Client: The target is UPF0235 protein H7210_12540 from a Phycisphaerales bacterium: MSIASQDKTSEAPATLIAVKAVPGAKRDEVVGRLGERLKVRISAPPEDGKANKAICELLARELGVRARDVEVVRGHSSAEKTLRVMGVQAIDIENKWPQ

My starting nanobody, numbered sequentially along the chain, is: QVQLQESGGGLVQAGGSLRLSCAASGSYSDDAAWTWYRQAPGKQREWVATMFDEDSIRYASSVEGRFTLSRDNAKNTVYLQMNSLKPEDTAVYYCNLNFSFKDYWGQGTQVTVSS

Here is the predicted structure of the unmutated complex.
């Protein structure tokens, strides 16, 4: 078995995105950047993984990656969450949502 | 402002070991990820290992089983223990600290593995 061709999912760099989730919206949307966080509005309930799934799907659409490429890694039960995004670099995030 | 300082590089014979350190000064998020990259002359920078937290550490396949990433929170320092070193591990090793829009890099430390 050759390792000359890197396995994309295990060898790809990832970046972190901090979010602040605001529940109760009519639709999911990125509101904007607030300091180190993206403020997002989510229609799904804040508990039971539904909001987390919706946040991952929202960011995947915004960043042009698949939903499976976005994972909540911290703050599962908190409005302040940290997401890991595969296949995206910090500069791409800065360009997408500048201060 | 965060500043990163790598240390622990040097010359070592193949099969030997080195321990790299990356010390952070300044204020950064507890959620920040620590990453080591390396770059050999004439090659692109290559990902080596990332610590998201002590229970979530990932390694490039070329170093897995030989390199171990660890952290000393009291000293704001991460370590890369490099065992069973090979000539192809020769590179400048860079430390990176990232949280969301904050992305910091060290100046690098040279590792040279002689055959």

Consultant: Every structure and outcome here comes from computation, with no affinity measured.

Client: Is the D31N, D103M variant predicted to strengthen or weaken binding?

Consultant: Neither; predicted binding stays about the same, so the starting design remains the incumbent, the best so far. In CDR1, Asn31 trades aspartate's salt bridge with target Arg74 for a hydrogen bond to target Thr82, which may compensate. In CDR3, Met103 rests against target Ala90, as the aspartate does.

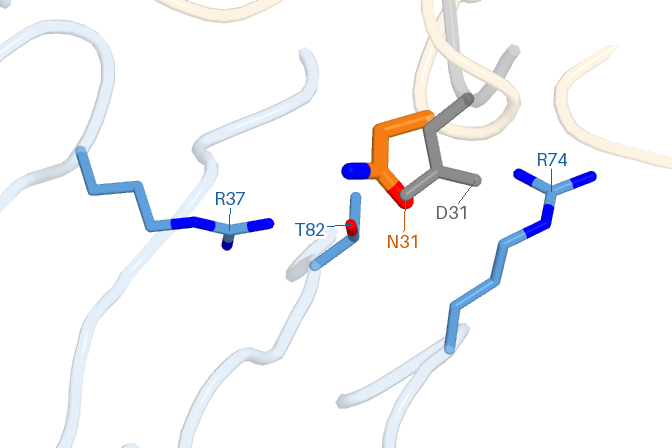
D31N near target Arg74 and Thr82, with the old side chain gray, the new one orange and target residues blue. Each close-up shows one of several predicted models, with close polar atoms joined by dashes; the text follows the consensus of the predictions, so the two can differ.

Client: With F52N, S56Q and D103M, is binding tightened or loosened?

Consultant: Greatly loosened, by the look of the prediction. The incumbent's Phe52, in CDR2, lies against target Ala14, Leu16 and Arg84, while Ser56 only grazes Arg84. Losing the ring could remove useful nonpolar cover, but the variant has no reliable placement, and the three changes cannot be separated.

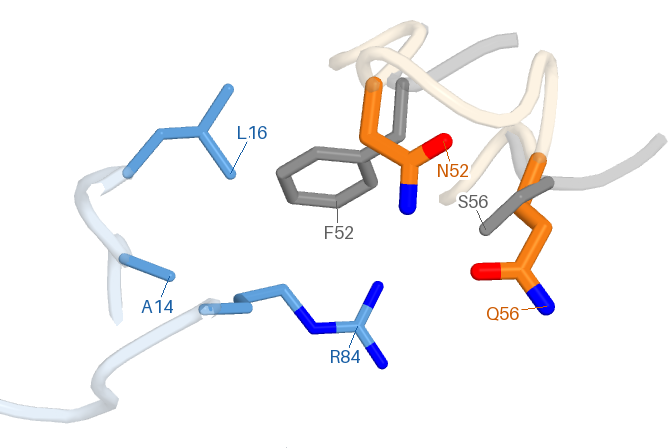
F52N and S56Q laid onto the earlier design's pose, beside target Ala14, Leu16 and Arg84.

Client: After S29N, F99L and S100N, does predicted binding go down?

Consultant: Yes, it goes down, and the binding geometry becomes uncertain. The binder's Ser29 has no lasting contact, but its CDR3 does: Phe99 touches target Ala18, and Ser100 pairs backbone to backbone with target Leu16 and hydrogen-bonds to the backbones of Ala18 and Glu36. Disturbing that close fit is a plausible cause.

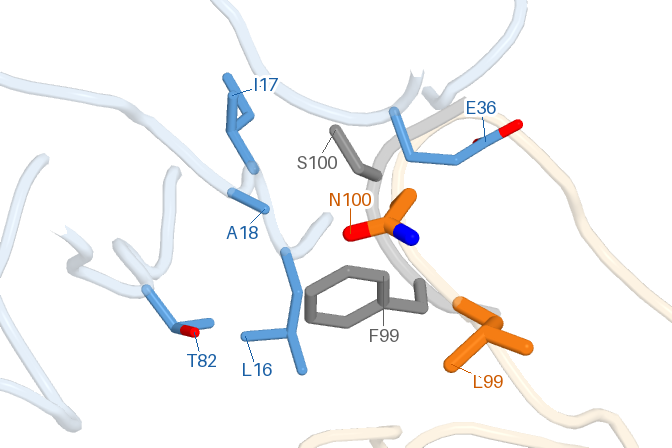
S100N and F99L near target Leu16, Ile17, Ala18 and Glu36.

Client: True or false: with F52S alone, the binder no longer binds as well as the incumbent.

Consultant: True, it is predicted to bind less well, with no dependable pose. Serine is probably too short to replace the ring's contacts with target Ala14, Leu16 and Arg84, and it brings no charge in exchange.

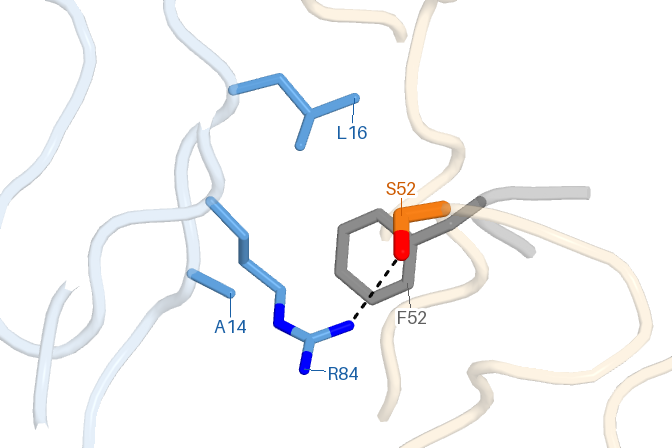
F52S beside target Ala14, Leu16 and Arg84.

Client: So if I introduce I57K, N98Q and D103Q, does binding go down?

Consultant: No, predicted binding rises sharply, and this becomes the incumbent. In CDR3, Asn98 hydrogen-bonds to target Thr15, whereas the longer Gln98 reaches the backbone of target Leu16 and packs against that residue. Gln103 only brushes target Ala90, and CDR2 position 57 has no steady contact either way. Framework Trp47 also picks up target Ala12. Glutamine's reach at 98 is an attractive explanation, but the three changes share the credit.

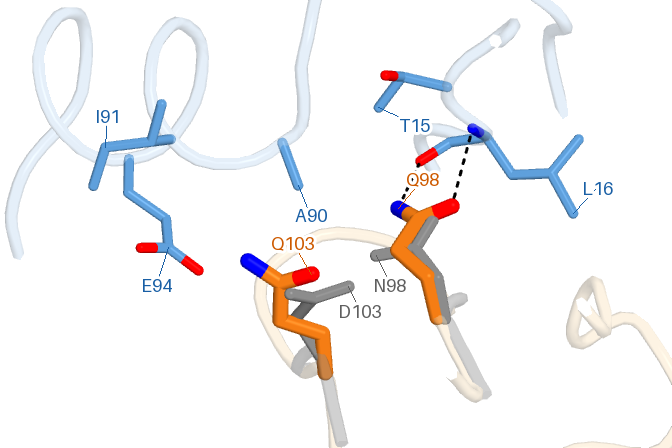
N98Q and D103Q near target Thr15, Leu16 and Ala90.

Client: Is the S56Y variant an improvement over the incumbent?

Consultant: No, it is a predicted step backward. In this incumbent, CDR2 Ser56 hydrogen-bonds to target Arg84. Tyrosine replaces that bond with packing against the arginine, apparently a poor exchange in these surroundings.

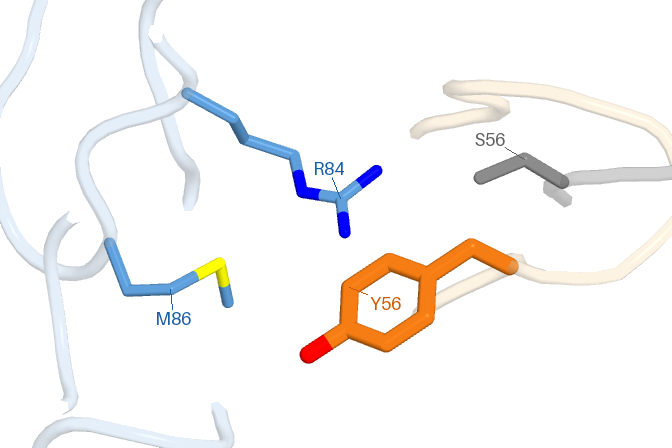
S56Y beside target Arg84 and Met86.

Client: Are D31S, A32S and S100N together predicted to strengthen or weaken binding?

Consultant: Predicted to weaken it. Ser31 keeps a hydrogen bond to target Thr82 but gives up the Arg74 salt bridge, and position 32 still just skims target Leu16. Asn100 holds on to target Glu36 but loses serine's bonds to Leu16 and Ala18, suggesting that it fits poorly against that strand. Framework Ser61 also loses its bonds to target Glu11.

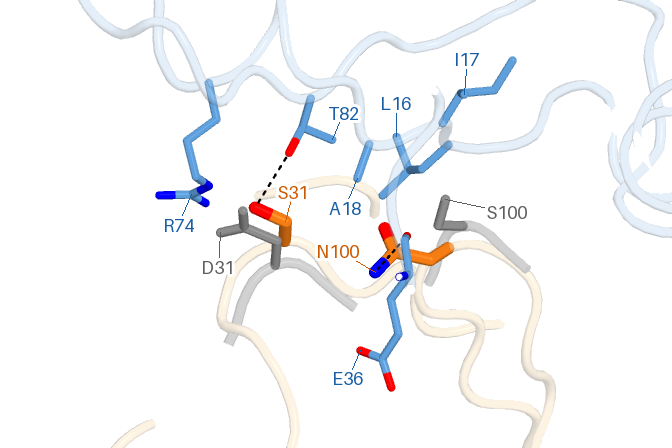
S100N and D31S with target Leu16, Ala18, Glu36, Arg74 and Thr82.

Client: With A33S, is binding tightened or loosened?

Consultant: Loosened, in the model. CDR1 Ala33 sits against target Leu16, while serine hardly reaches it, and the binder's Gln98 stops packing there too. A hydroxyl seems less suitable than a plain methyl beside this leucine.

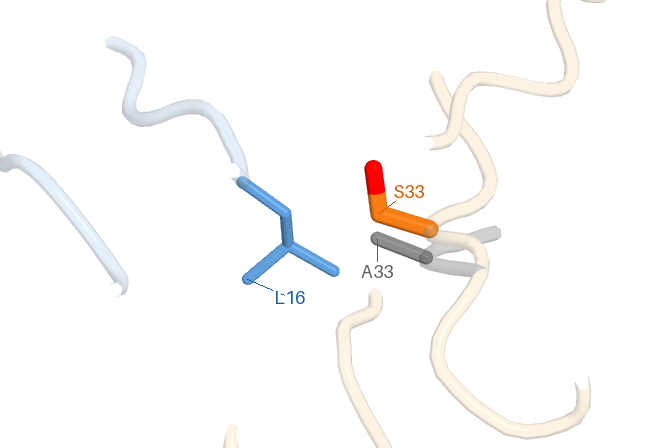
A33S beside target Leu16.

Client: After F52E and S56E, does predicted binding fall?

Consultant: No, it stays about level, so the incumbent stands. Both glutamates form salt bridges with target Arg84, replacing Phe52's wider packing and Ser56's hydrogen bond. The binder's Arg58 also comes close to Arg84, like charge against like. The gains and costs may cancel.

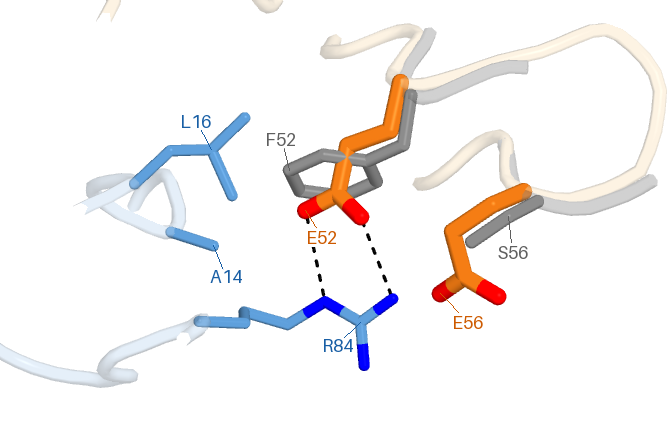
F52E and S56E near target Ala14, Leu16 and Arg84.

Client: True or false: with D31Y, S56G and K102G, the binder falls short of the incumbent.

Consultant: True, predicted binding is far weaker. Tyr31 lies against target Leu16, Val73 and Arg74 but cannot form aspartate's salt bridge. Gly56 loses target Arg84, and Gly102 in CDR3 loses lysine's contact with target Glu36. The binder's Asp30 and Glu54 now pair with Arg74, evidently without making up the loss. Ser100's backbone bond to Leu16 also disappears, which may matter.

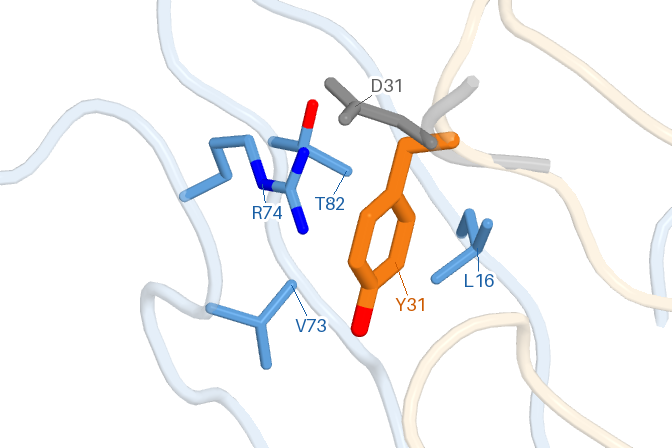
D31Y among target Leu16, Val73, Arg74 and Thr82.

Client: So if I introduce F52E by itself, does binding go down?

Consultant: No, it is predicted to go up, giving a new incumbent. Glu52 gives up the ring's packing for a salt bridge with target Arg84 and a backbone-mediated hydrogen bond to target Arg74. Since serine fares worse here, the benefit probably comes from the charge and reach of glutamate, rather than from removing the ring.

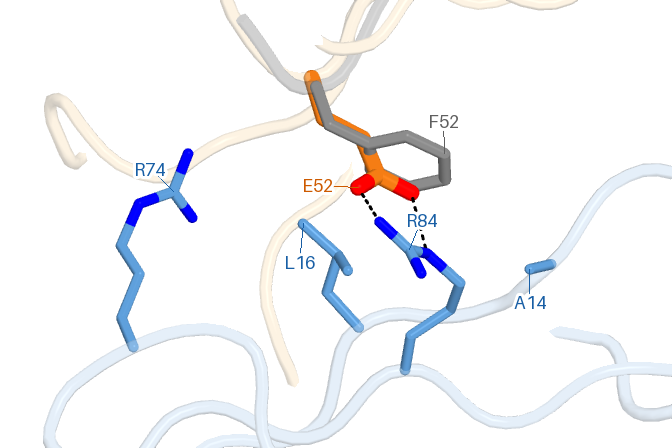
F52E with target Ala14, Leu16, Arg74 and Arg84.

Client: Does the S56D variant improve on that incumbent?

Consultant: No, the prediction is a step backward. Asp56 turns serine's hydrogen bond with target Arg84 into a salt bridge, while binder Ser61 loses a backbone bond to target Glu11. Glu52 already pairs with Arg84, so a second acid may crowd it with negative charge. That also fits F52E doing better without S56E.

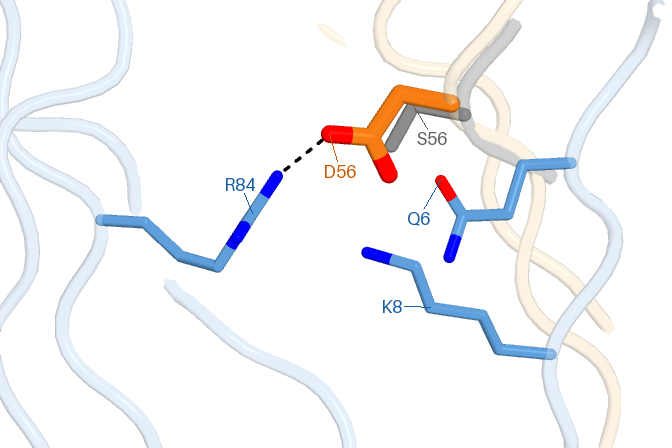
S56D near target Gln6, Lys8 and Arg84.

Client: Is the A33G, F101Y, K102R variant predicted to strengthen or weaken binding?

Consultant: Predicted to weaken it greatly, leaving no trustworthy pose. The incumbent's Phe101, in CDR3, nestles among target Arg33, Glu36, Leu38, Ile93, Glu94 and Trp97, where an added hydroxyl might not fit. But glycine also removes Ala33's methyl from target Leu16, and Arg102 alters a contact with Glu36, so the cause is unresolved.

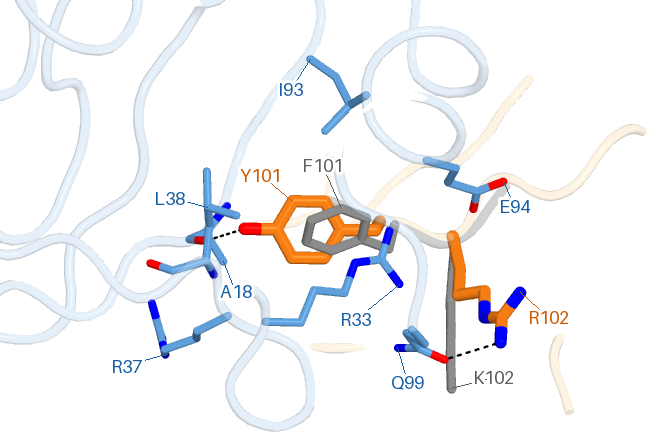
F101Y and K102R near target Arg33, Leu38, Ile93 and Glu94.

Client: With A32F and F101M, is binding tightened or loosened?

Consultant: Loosened, going by the prediction. Phe32 finds no stable partner, where alanine at least grazes target Leu16. Met101 keeps target Arg33, Glu36 and Ile93 but loses Leu38, Glu94 and Trp97. A flexible chain probably fills this pocket less well than a ring, though A32F may contribute.

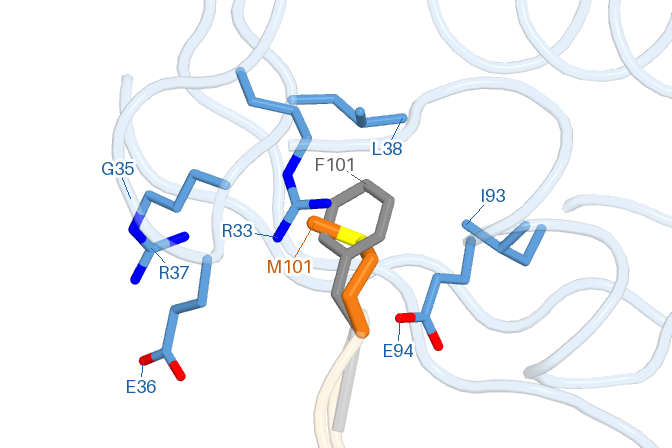
F101M among target Arg33, Glu36, Leu38, Ile93 and Glu94.

Client: After S56Y and K102S, does predicted binding go down?

Consultant: No, it goes up instead, and both changes enter the incumbent. Where Lys102 only leans on target Glu36, serine hydrogen-bonds to it through both side chain and backbone. Tyr56 again swaps a hydrogen bond for packing on target Arg84. Because S56Y alone is unfavorable alongside Phe52, either K102S drives this gain or tyrosine works better alongside Glu52, and possibly both.

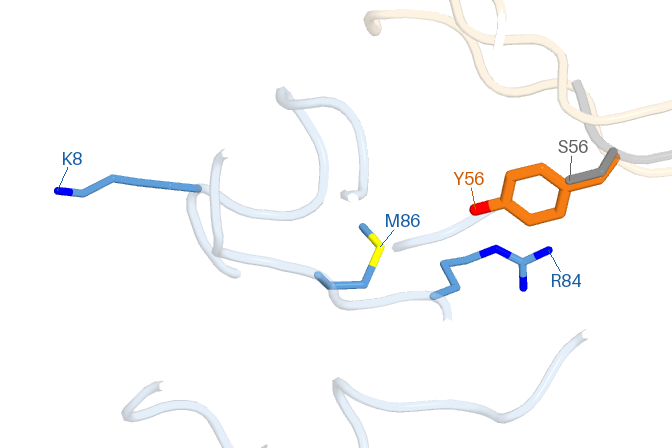
S56Y near target Lys8, Arg84 and Met86.

Client: True or false: with F101L, the binder no longer matches the incumbent.

Consultant: True, it is expected to bind far less well. Leu101 retains target Arg33, Ile93 and Glu36, including a backbone hydrogen bond, but no longer reaches Glu94 or Trp97. This single change suggests that being hydrophobic is not enough, and that the pocket needs phenylalanine's size and flat shape.

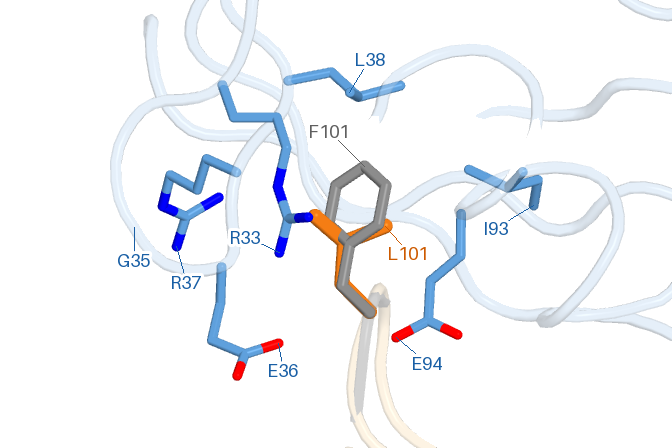
F101L among target Arg33, Glu36, Ile93 and Glu94.

Client: So if I introduce R58G and F99L, does binding go down?

Consultant: Yes, predicted binding drops steeply. CDR2 Arg58 hydrogen-bonds to the backbones of target Ser10 and Ala12, which glycine cannot reach. Leu99 keeps target Ala18 and adds Leu16, but the binder shifts, and its Ser61 lets go of target Glu11. Arg58 may anchor this end of the interface, although F99L could also move the pose.

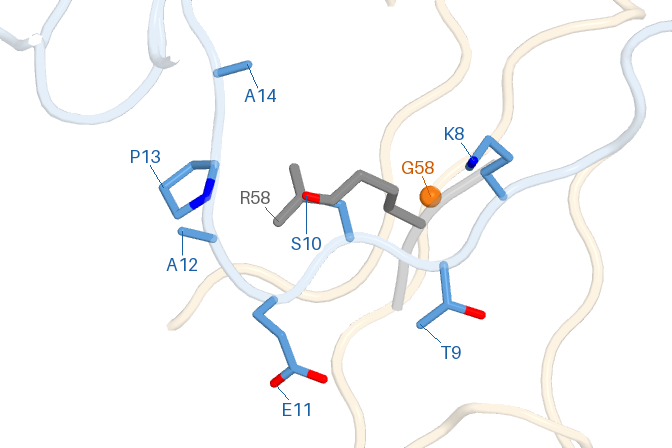
R58G beside target Ser10, Glu11 and Ala12.

Client: Is the Y56L variant an improvement over the incumbent?

Consultant: No, it is a large predicted step backward. Tyr56 rests against target Arg84, whereas leucine scarcely touches it. An aromatic ring can lie along arginine's flat, charged end, which may explain the difference. In this setting tyrosine clearly ranks above leucine, though that does not show it beats serine.

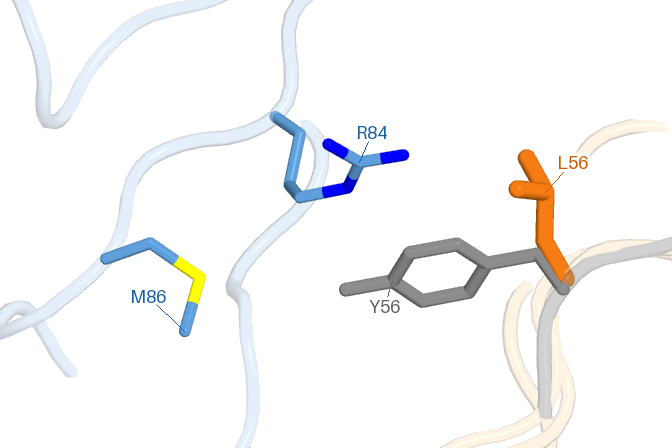
Y56L beside target Arg84 and Met86.

Client: Is the D31H, E52Y, R58G variant predicted to strengthen or weaken binding?

Consultant: Predicted to weaken it greatly. His31 keeps a hydrogen bond to target Arg74, and Tyr52 covers target Ala14, Leu16 and Arg84 while bonding to Ala14's backbone, but both salt bridges are gone. Gly58 again loses target Ser10 and Ala12, and binder Ser61 again loses Glu11. The added packing seems unable to repay these combined losses.

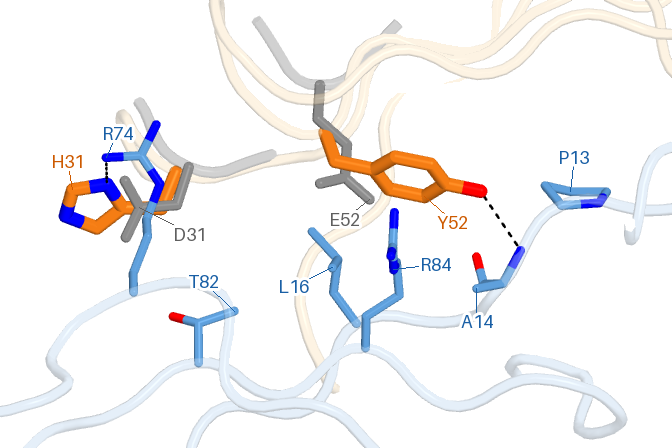
E52Y and D31H with target Ala14, Leu16, Arg74 and Arg84.

Client: Which design comes out best overall?

Consultant: The one carrying F52E, S56Y, I57K, N98Q, K102S and D103Q. It has a confidently modelled interface and far better predicted binding than the start. Its sequence is: QVQLQESGGGLVQAGGSLRLSCAASGSYSDDAAWTWYRQAPGKQREWVATMEDEDYKRYASSVEGRFTLSRDNAKNTVYLQMNSLKPEDTAVYYCNLQFSFSQYWGQGTQVTVSS

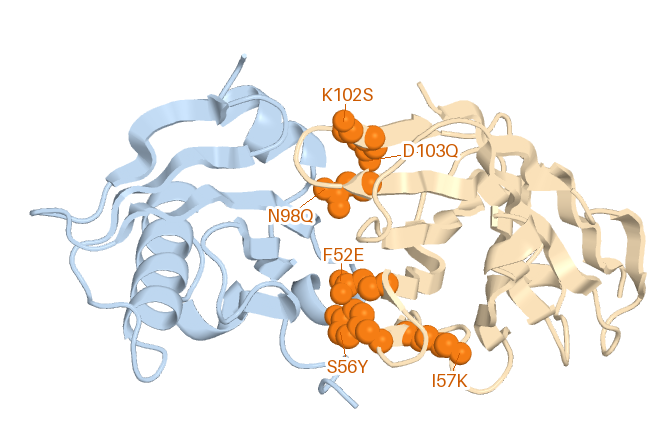
The whole final complex, with the target pale blue, the binder pale orange and side chains that differ from the start as orange spheres.

Client: What does this target want from a binder?

Consultant: The predictions favor a CDR3 fitted closely to the target strand from Thr15 to Ala18. Gln98 and the small Ser100 bond to its backbone, Phe99 covers Ala18, and Ser102 bonds to target Glu36. Position 101 has a strong preference for phenylalanine, filling the pocket by target Arg33, Ile93, Glu94 and Trp97. From CDR1, the small nonpolar Ala33 suits target Leu16.

They also favor acids facing the target's arginines: binder Asp31 and Asp53 at Arg74, and Glu52 at Arg84, with Tyr56 packed alongside. Binder Arg58, Ser61 and Trp47 hold the target's Ser10 to Pro13 stretch.

They disfavor leucine at 101 or 56, serine at 33 or 52, and a second acid at 56 beside Glu52. Asn100, Leu99 and Gly58 also look worth avoiding, though each appears only together with other changes.